Reshaping a nanobody against NrdR

The target is the transcriptional repressor NrdR from Lachnospiraceae, possibly just one domain of it, and the binder is a nanobody of 124 residues.

Target sequence: MCGKRFTTYEKVETIPLIIIKKDNNREQYNRKKIENGVLRACYKRPVSADAIQKTVDAIETKIFSLEAKEIPSSTIGEIVMEEMKSLDEVAYVRFASVYREFKDVNTFMDELKKILDN

Starting nanobody: QVQLQESGGGLEQAGDSLRLSCAASGLKLSLFGFGWFRQAPGKEREFVAYISSDDGSTYYTNSVKGRFTISRDNAKNTVYLQMNSLKPEDTAVYYCARAFPISPRSGKFYVAYWGQGTQVTVSS

This is the structural model for those sequences.
Amino acid sequence: MCGKRFTTYEKVETIPLIIIKKDNNREQYNRKKIENGVLRACYKRPVSADAIQKTVDAIETKIFSLEAKEIPSSTIGEIVMEEMKSLDEVAYVRFASVYREFKDVNTFMDELKKILDN
Amino acid sequence: QVQLQESGGGLEQAGDSLRLSCAASGLKLSLFGFGWFRQAPGKEREFVAYISSDDGSTYYTNSVKGRFTISRDNAKNTVYLQMNSLKPEDTAVYYCARAFPISPRSGKFYVAYWGQGTQVTVSS
Repeated sequence: MCGKRFTTYEKVETIPLIIIKKDNNREQYNRKKIENGVLRACYKRPVSADAIQKTVDAIETKIFSLEAKEIPSSTIGEIVMEEMKSLDEVAYVRFASVYREFKDVNTFMDELKKILDN
Repeated sequence: QVQLQESGGGLEQAGDSLRLSCAASGLKLSLFGFGWFRQAPGKEREFVAYISSDDGSTYYTNSVKGRFTISRDNAKNTVYLQMNSLKPEDTAVYYCARAFPISPRSGKFYVAYWGQGTQVTVSS
């Protein structure tokens, strides 16, 4: 099974996953928001597109391994930060510093560009 | 390589107090949620207390509410469990855990890393 993912994509999600935000509003899981956040944290870092995609895949795999239909957004943020540490230490520090102030993955991803572009 | 090391367990009398400590390495306490779980002889491991990374919210199983307090010291990268008014039924191995909340009000967590455990024994 290992080594075959480049020729066949396996999606591990079997049911829609709902993200519970801090204000109790609900949002459907969106891989692209996570991908964009990781990409922005890696701005000007020596990290390949392939490494970024593998990291996003690992994040997604961990999220769905929880086998839950609803997950707090803070749980997703913590998983992203854990995986970012393995990808690039500087990108991890950038992400973690910004995440500490927002504590909501969706809000964090939306605001990340403003902070890192300064 | 996340490592969690509990300390502070021991033998106490009912009504006494005890403070457990959990020193974490490989993860920053300020960014990740942590909890305490316990396993009494012949029983499954059960949730005791959790402290959230996002706003410091705390959650407790009903049998310890008002008696136990979870806290953290980010500078020492350490999580604490203050156990007051101990009862014989609190006798268990206590585990520090790096945990992701799924439904914290109902005590449902996914545990990423377990500590080695520390024995707490409360005699009547």

Every structure and outcome here is a computer model's prediction, with no laboratory measurement behind it. Residues are numbered sequentially along each chain, without an antibody numbering scheme.

The starting design sits on a largely helical surface. From its CDR3 loop, Phe100 rests on the target's Thr75, Glu78 and Ile79, and Arg98 forms a salt bridge with Glu78. CDR1 lies against the target's Glu78, Met81 and Arg100, while CDR2 adds hydrogen bonds through Ser53. Each step makes substitutions in the incumbent, the best design so far, and is judged against it. Substituted residues are always the binder's, and their contact partners the target's.

Problem: What happens with tyrosine in place of Gly26, asparagine in place of Phe32 and glutamate in place of Asp55? Gly26 hydrogen-bonds to Lys85 through its backbone, Phe32 lies against Glu78 and Met81, and Asp55 has no steady partner.

Solution: The set is predicted to be deleterious, and no reliable pose emerges. Losing the ring that covers Met81 may matter, but the substitutions cannot be separated.

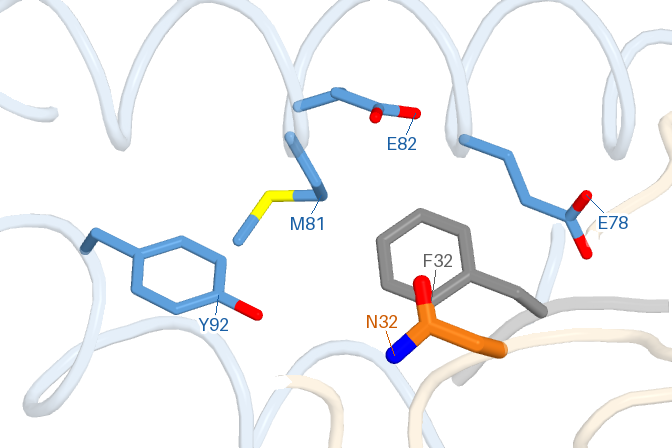
Asparagine in place of Phe32 near the target's Glu78, Met81 and Glu82, with the old side chain gray, the new one orange and target residues blue. Throughout, dashed lines are the polar contacts of just the one model drawn; the discussion ignores those that don't recur across predictions.

Problem: How does tyrosine fare in place of Phe100, which rests on Thr75, Glu78 and Ile79?

Solution: The modelled interaction gets stronger, and this becomes the incumbent. Tyr100 keeps those contacts and also reaches Glu82 with a hydrogen bond. The added hydroxyl probably suits a spot where nonpolar surface meets an acidic edge, even though the binder's Gly26 loses its bond to Lys85.

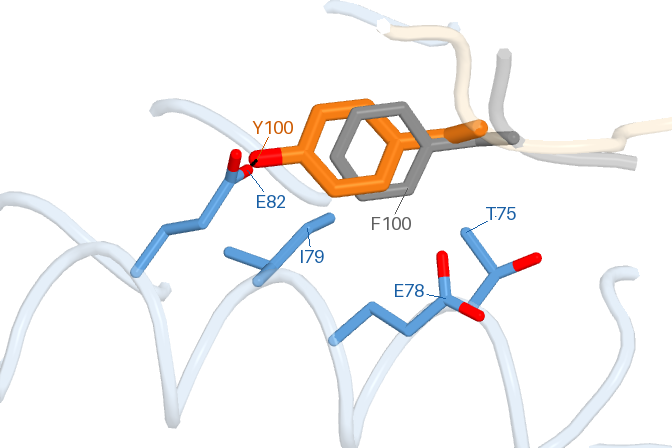
Tyrosine in place of Phe100, with the target's Thr75, Glu78, Ile79 and Glu82.

Problem: What about threonine in place of Lys28, valine in place of Ser52 and leucine in place of Pro101? Of these, only Pro101 has a steady contact, a backbone hydrogen bond to Thr75.

Solution: The trio is predicted to be beneficial and is kept. Leu101 preserves the backbone bond and settles against the target's Pro72, while Thr28 grazes Tyr92, Val52 grazes Ser74 and the Gly26 bond returns. The nonpolar contact with Pro72 is a plausible contributor, though not an isolated one.

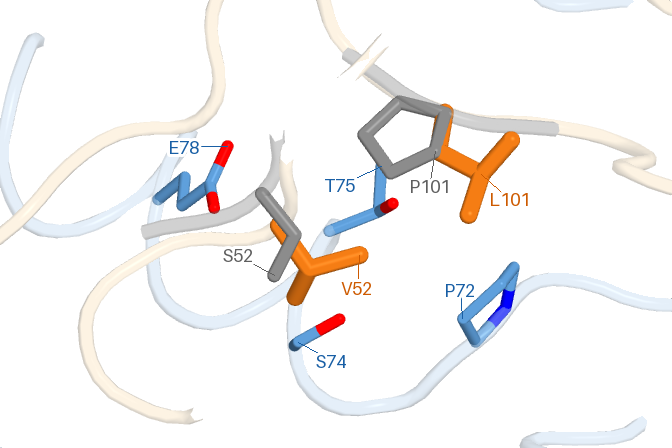
Leucine in place of Pro101 and valine in place of Ser52, with the target's Pro72, Ser74 and Thr75.

Problem: What does lysine do in place of Tyr110, which leans on Lys62 and Leu66?

Solution: This design is expected to be a stronger binder and takes over. Lys110 touches only Leu66, the Gly26 bond disappears again, and the binder's Tyr100 slips off Glu78. These contacts do not explain the gain.

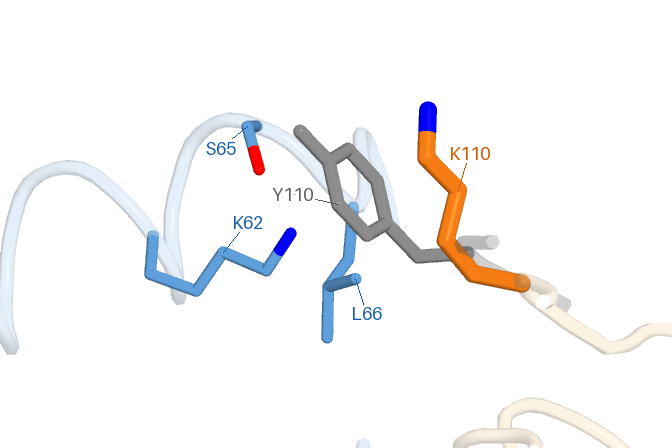
Lysine in place of Tyr110, with the target's Lys62, Ser65 and Leu66.

Problem: What follows from valine in place of Leu29, isoleucine in place of Asp54 and leucine in place of Ala112? Leu29 and Ala112 have no steady partners, and Asp54 only brushes Lys22, Ser74, Tyr99 and Arg100.

Solution: The variant is predicted to bind better, so all three stay. Ile54 nestles against the target's Tyr99, Arg100 and Lys103, Leu112 skims Glu82, and Val29 stays clear. The binder's Thr28 gives up a hydrogen bond to Glu111. An aromatic ring and the carbon stems of basic residues can make a good seat for isoleucine, which may account for part of the gain.

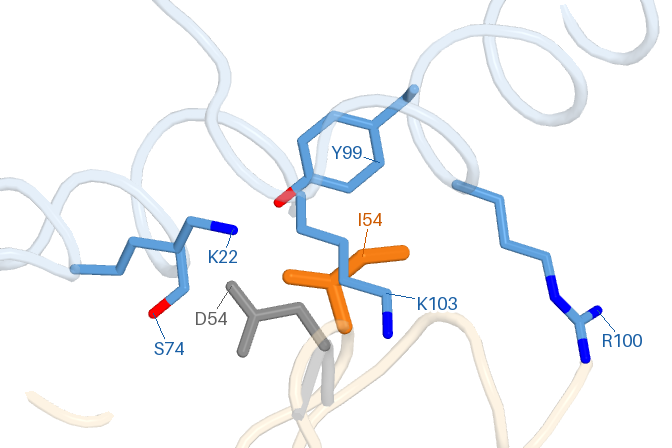
Isoleucine in place of Asp54, with the target's Tyr99, Arg100 and Lys103.

Problem: What about glycine in place of Ser53, tryptophan in place of Asp55 and phenylalanine in place of Leu112? Ser53 hydrogen-bonds to Glu78, Asp55 brushes Lys22 and Lys103, and Leu112 skims Glu82.

Solution: The modelled interaction gets weaker, and the incumbent stands. Trp55 spreads across Lys21, Lys22, Ser73, Ser74 and Lys103, Gly53 hardly reaches Glu78, and Phe112 has no steady partner. Tryptophan's broad contact does not carry the set, and the cause of the loss is unresolved.

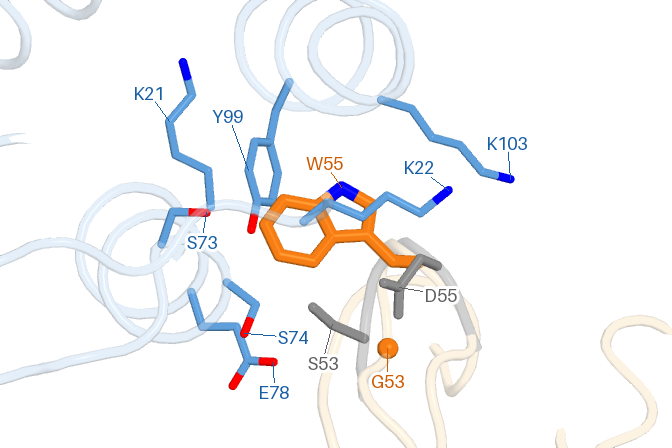
Tryptophan in place of Asp55 and glycine in place of Ser53, with the target's Lys21, Lys22, Ser74, Glu78 and Lys103.

Problem: How does the design respond to isoleucine in place of Arg98, arginine in place of Tyr100 and methionine in place of Leu112? Arg98 now bridges Glu78 and Glu82, Tyr100 touches Lys62, Leu66, Thr75, Ile79 and Glu82, and Leu112 skims Glu82.

Solution: This is predicted to be severely damaging. Ile98 and Met112 find no steady partners, and the binder's Phe32 and Gly33 lose their hold on Glu78. The binder's new Arg100 pairs with Glu82 but sits near the like-charged Lys62. Both the lost bridges and that repulsion could contribute.

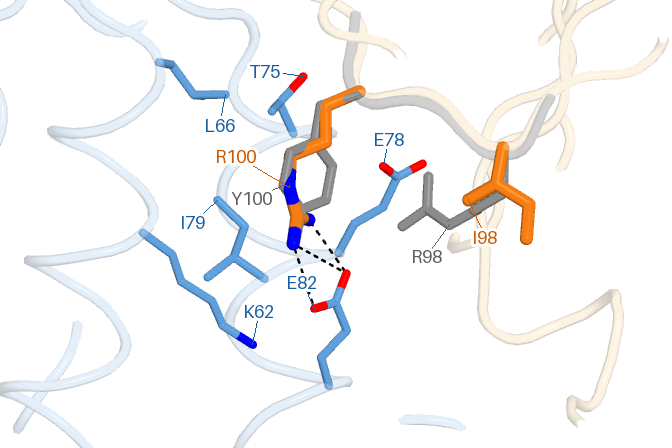
Arginine in place of Tyr100 and isoleucine in place of Arg98, with the target's Lys62, Glu78, Ile79 and Glu82.

Problem: What does asparagine alone do in place of Leu112, which only skims Glu82?

Solution: The result is expected to be a weaker binder and is dropped. Asn112 makes no steady contact. So faint a lost touch explains little, and leucine may instead help support the loop.

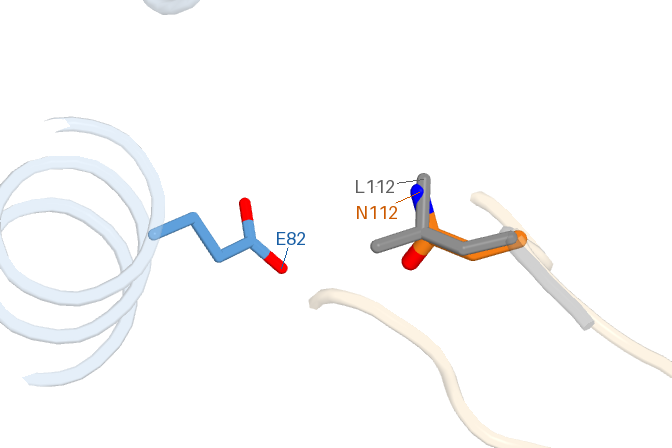
Asparagine in place of Leu112, with the target's Glu82.

Problem: What about histidine in place of both Phe32 and Ser53, with tyrosine in place of Leu112? Phe32 covers Glu78, Met81 and Glu82, Ser53 bonds to Glu78, and Leu112 lies just within reach of Glu82.

Solution: The variant is predicted to bind worse. His32 retains only Glu82, His53 touches Glu78 without a hydrogen bond, and Tyr112 grazes Lys62 and Ser65. The binder's Leu31 also leaves Met81, so uncovering that methionine may be part of the cost.

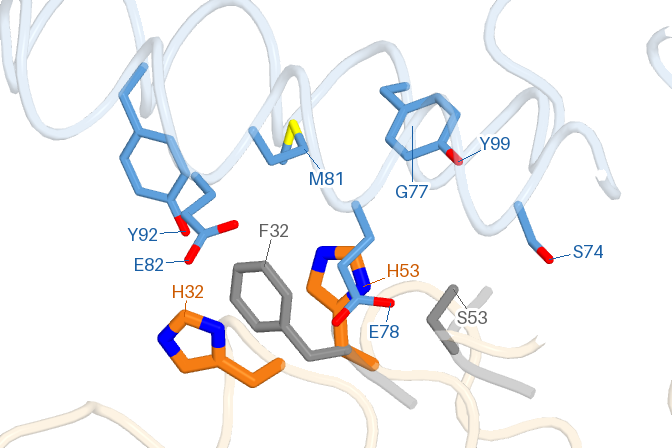
Histidine in place of Phe32 and Ser53, with the target's Glu78, Met81 and Glu82.

Problem: What happens with just leucine in place of Arg98, the partner of Glu78 and Glu82?

Solution: The modelled interaction gets much weaker. Leu98 has no steady contact, the binder's Phe32 comes off Glu78 and Met81, and its Tyr100 trades packing on Glu82 for Glu78. Arginine probably both balances the acidic pair and positions the neighbouring rings, which also fits the earlier result with isoleucine.

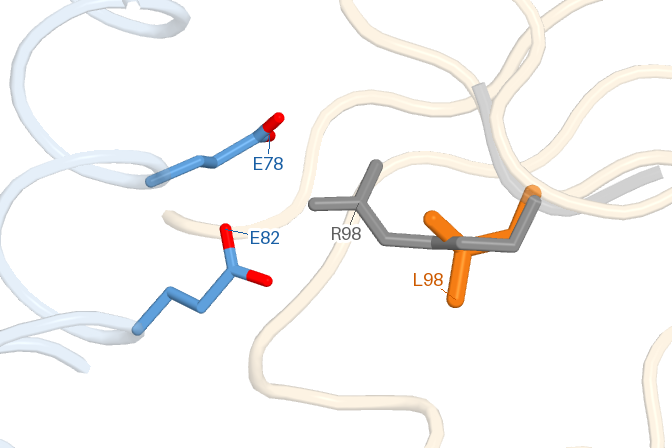
Leucine in place of Arg98, with the target's Glu78 and Glu82.

Problem: What comes of arginine in place of Ser53, isoleucine in place of Asp55 and leucine in place of Tyr100? Ser53 bonds to Glu78, Asp55 brushes Lys22 and Lys103, and Tyr100 stretches from Lys62 to Glu82.

Solution: The combination is predicted to be strongly deleterious, and the nanobody adopts a different pose. Arg53 bonds to the backbone of Phe64 and Ala68, Ile55 meets Glu60 and Phe64, and Leu100 touches Glu67. Together, the substitutions seem to remove support for the original fit.

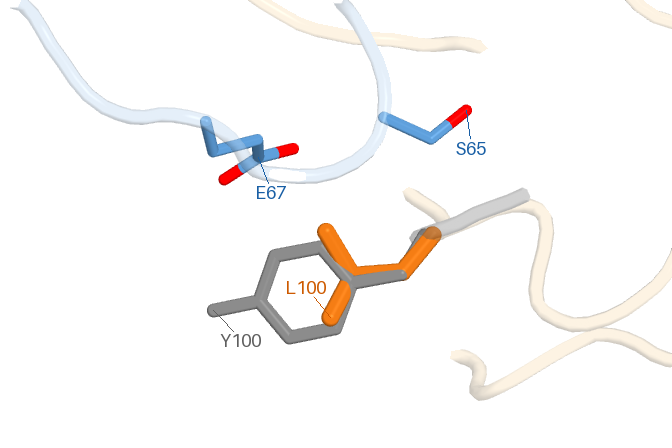
Leucine in place of Tyr100 near the target's Ser65 and Glu67, with the old binder laid onto the variant's pose.

Problem: What about arginine in place of Ser30, aspartate in place of Gly33 and proline in place of Ile54? Ser30 hydrogen-bonds to the target's Arg100, Gly33's backbone bonds to Glu78, and Ile54 sits against Tyr99, Arg100 and Lys103.

Solution: A far weaker binder is expected, and the model cannot place it with confidence. In the earlier pose, Arg30 and Asp33 would each face a like charge, and proline could distort CDR2. Any of these might be responsible.

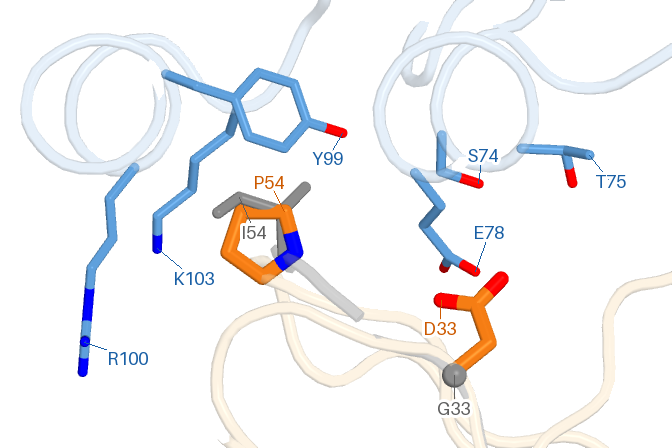
Proline in place of Ile54 and aspartate in place of Gly33, laid onto the earlier pose beside the target's Glu78, Tyr99, Arg100 and Lys103.

Problem: What does arginine do in place of Lys108, which has no steady partner?

Solution: The substitution is predicted to be neutral, and the incumbent is unchanged. Arg108 hydrogen-bonds to the backbone of Leu66 and Glu67. Bonds on an exposed loop may gain little over those to water.

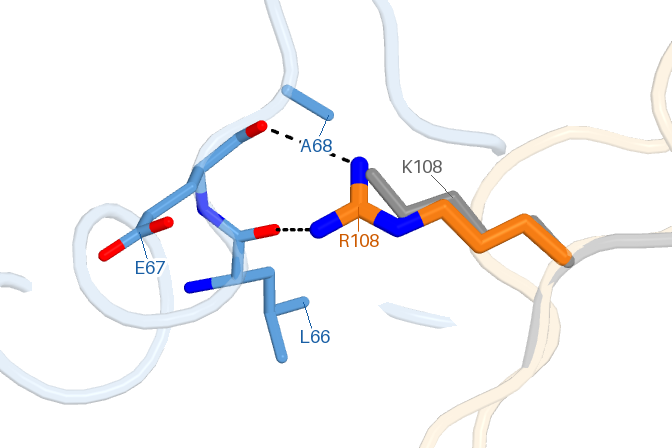
Arginine in place of Lys108, with the target's Leu66, Glu67 and Ala68.

Problem: What if arginine in place of Lys108 comes with leucine in place of Phe34 and glycine in place of Ser53? Only Ser53 has a steady contact, including its hydrogen bond to Glu78.

Solution: This set is predicted to be advantageous and becomes the incumbent. Arg108 repeats its backbone bonds, Leu34 stays away from the target, and Gly53 only brushes Glu78. Since arginine alone made no difference, the gain seems to need at least one of the others, perhaps through loop shape. The contacts do not account for it.

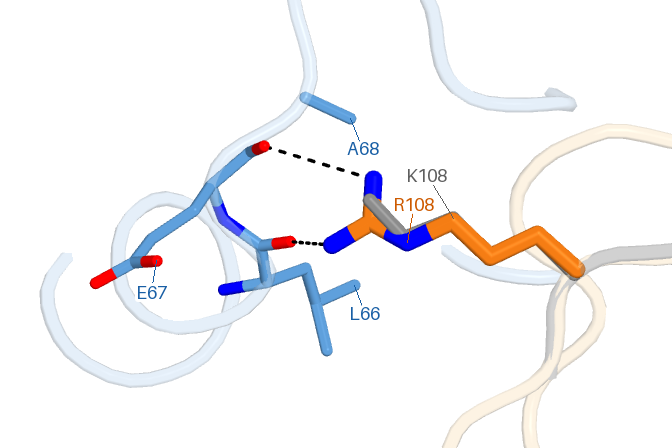
Arginine in place of Lys108 in this variant, with the target's Leu66, Glu67 and Ala68.

Problem: What about serine in place of both Asp55 and Tyr100, with tryptophan in place of Arg108? Asp55 grazes Lys22, Tyr100 covers Lys62, Thr75, Ile79 and Glu82, and Arg108 bonds to Leu66 and Glu67.

Solution: The variant is predicted to bind far worse, with no dependable pose. Losing the central tyrosine ring is a likely cause, though it is not tested alone.

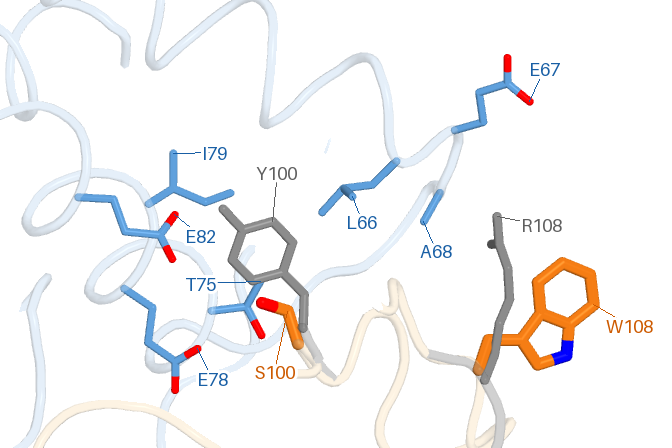
Serine in place of Tyr100 and tryptophan in place of Arg108, laid onto the earlier pose beside the target's Leu66, Glu67, Thr75, Ile79 and Glu82.

The best design is therefore the one that adds Leu34, Gly53 and Arg108 to the retained Thr28, Val29, Val52, Ile54, Tyr100, Leu101, Lys110 and Leu112. It is predicted to bind far better than the start, with a confidently modelled interface.

Final nanobody: QVQLQESGGGLEQAGDSLRLSCAASGLTVSLFGLGWFRQAPGKEREFVAYIVGIDGSTYYTNSVKGRFTISRDNAKNTVYLQMNSLKPEDTAVYYCARAYLISPRSGRFKVLYWGQGTQVTVSS

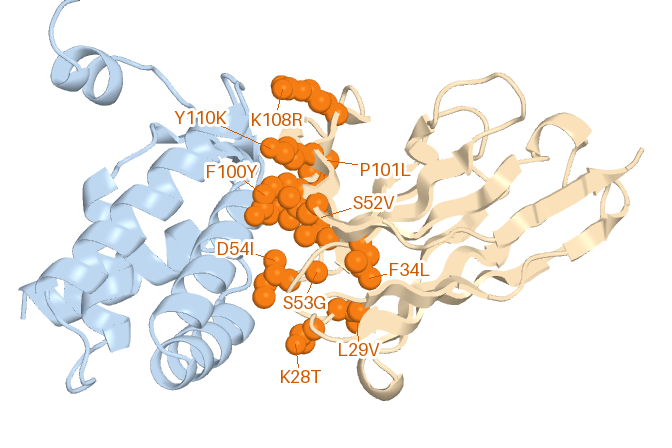
The final complex, with the target pale blue, the binder pale orange and side chains that differ from the start as orange spheres.

The predictions favor a binder built around the target's Glu78 and Glu82. The clearest preferences are arginine at binder position 98, bridging both acids, and tyrosine at 100, covering Thr75 and Ile79 while bonding to Glu82. With less direct evidence, they favor keeping Phe32 over the target's Met81 and Gly33 beside its Glu78. Nonpolar side chains appear to suit binder position 54, against the target's Tyr99, Arg100 and Lys103, and position 101, against its Pro72. Lysine is preferred to tyrosine at 110 and leucine to asparagine at 112, for reasons the contacts leave open.

The predictions argue against an aliphatic residue at binder position 98 and, more tentatively, against losing the rings at 32 and 100 or placing like charges face to face. They also caution against choosing a substitution only because it adds contacts.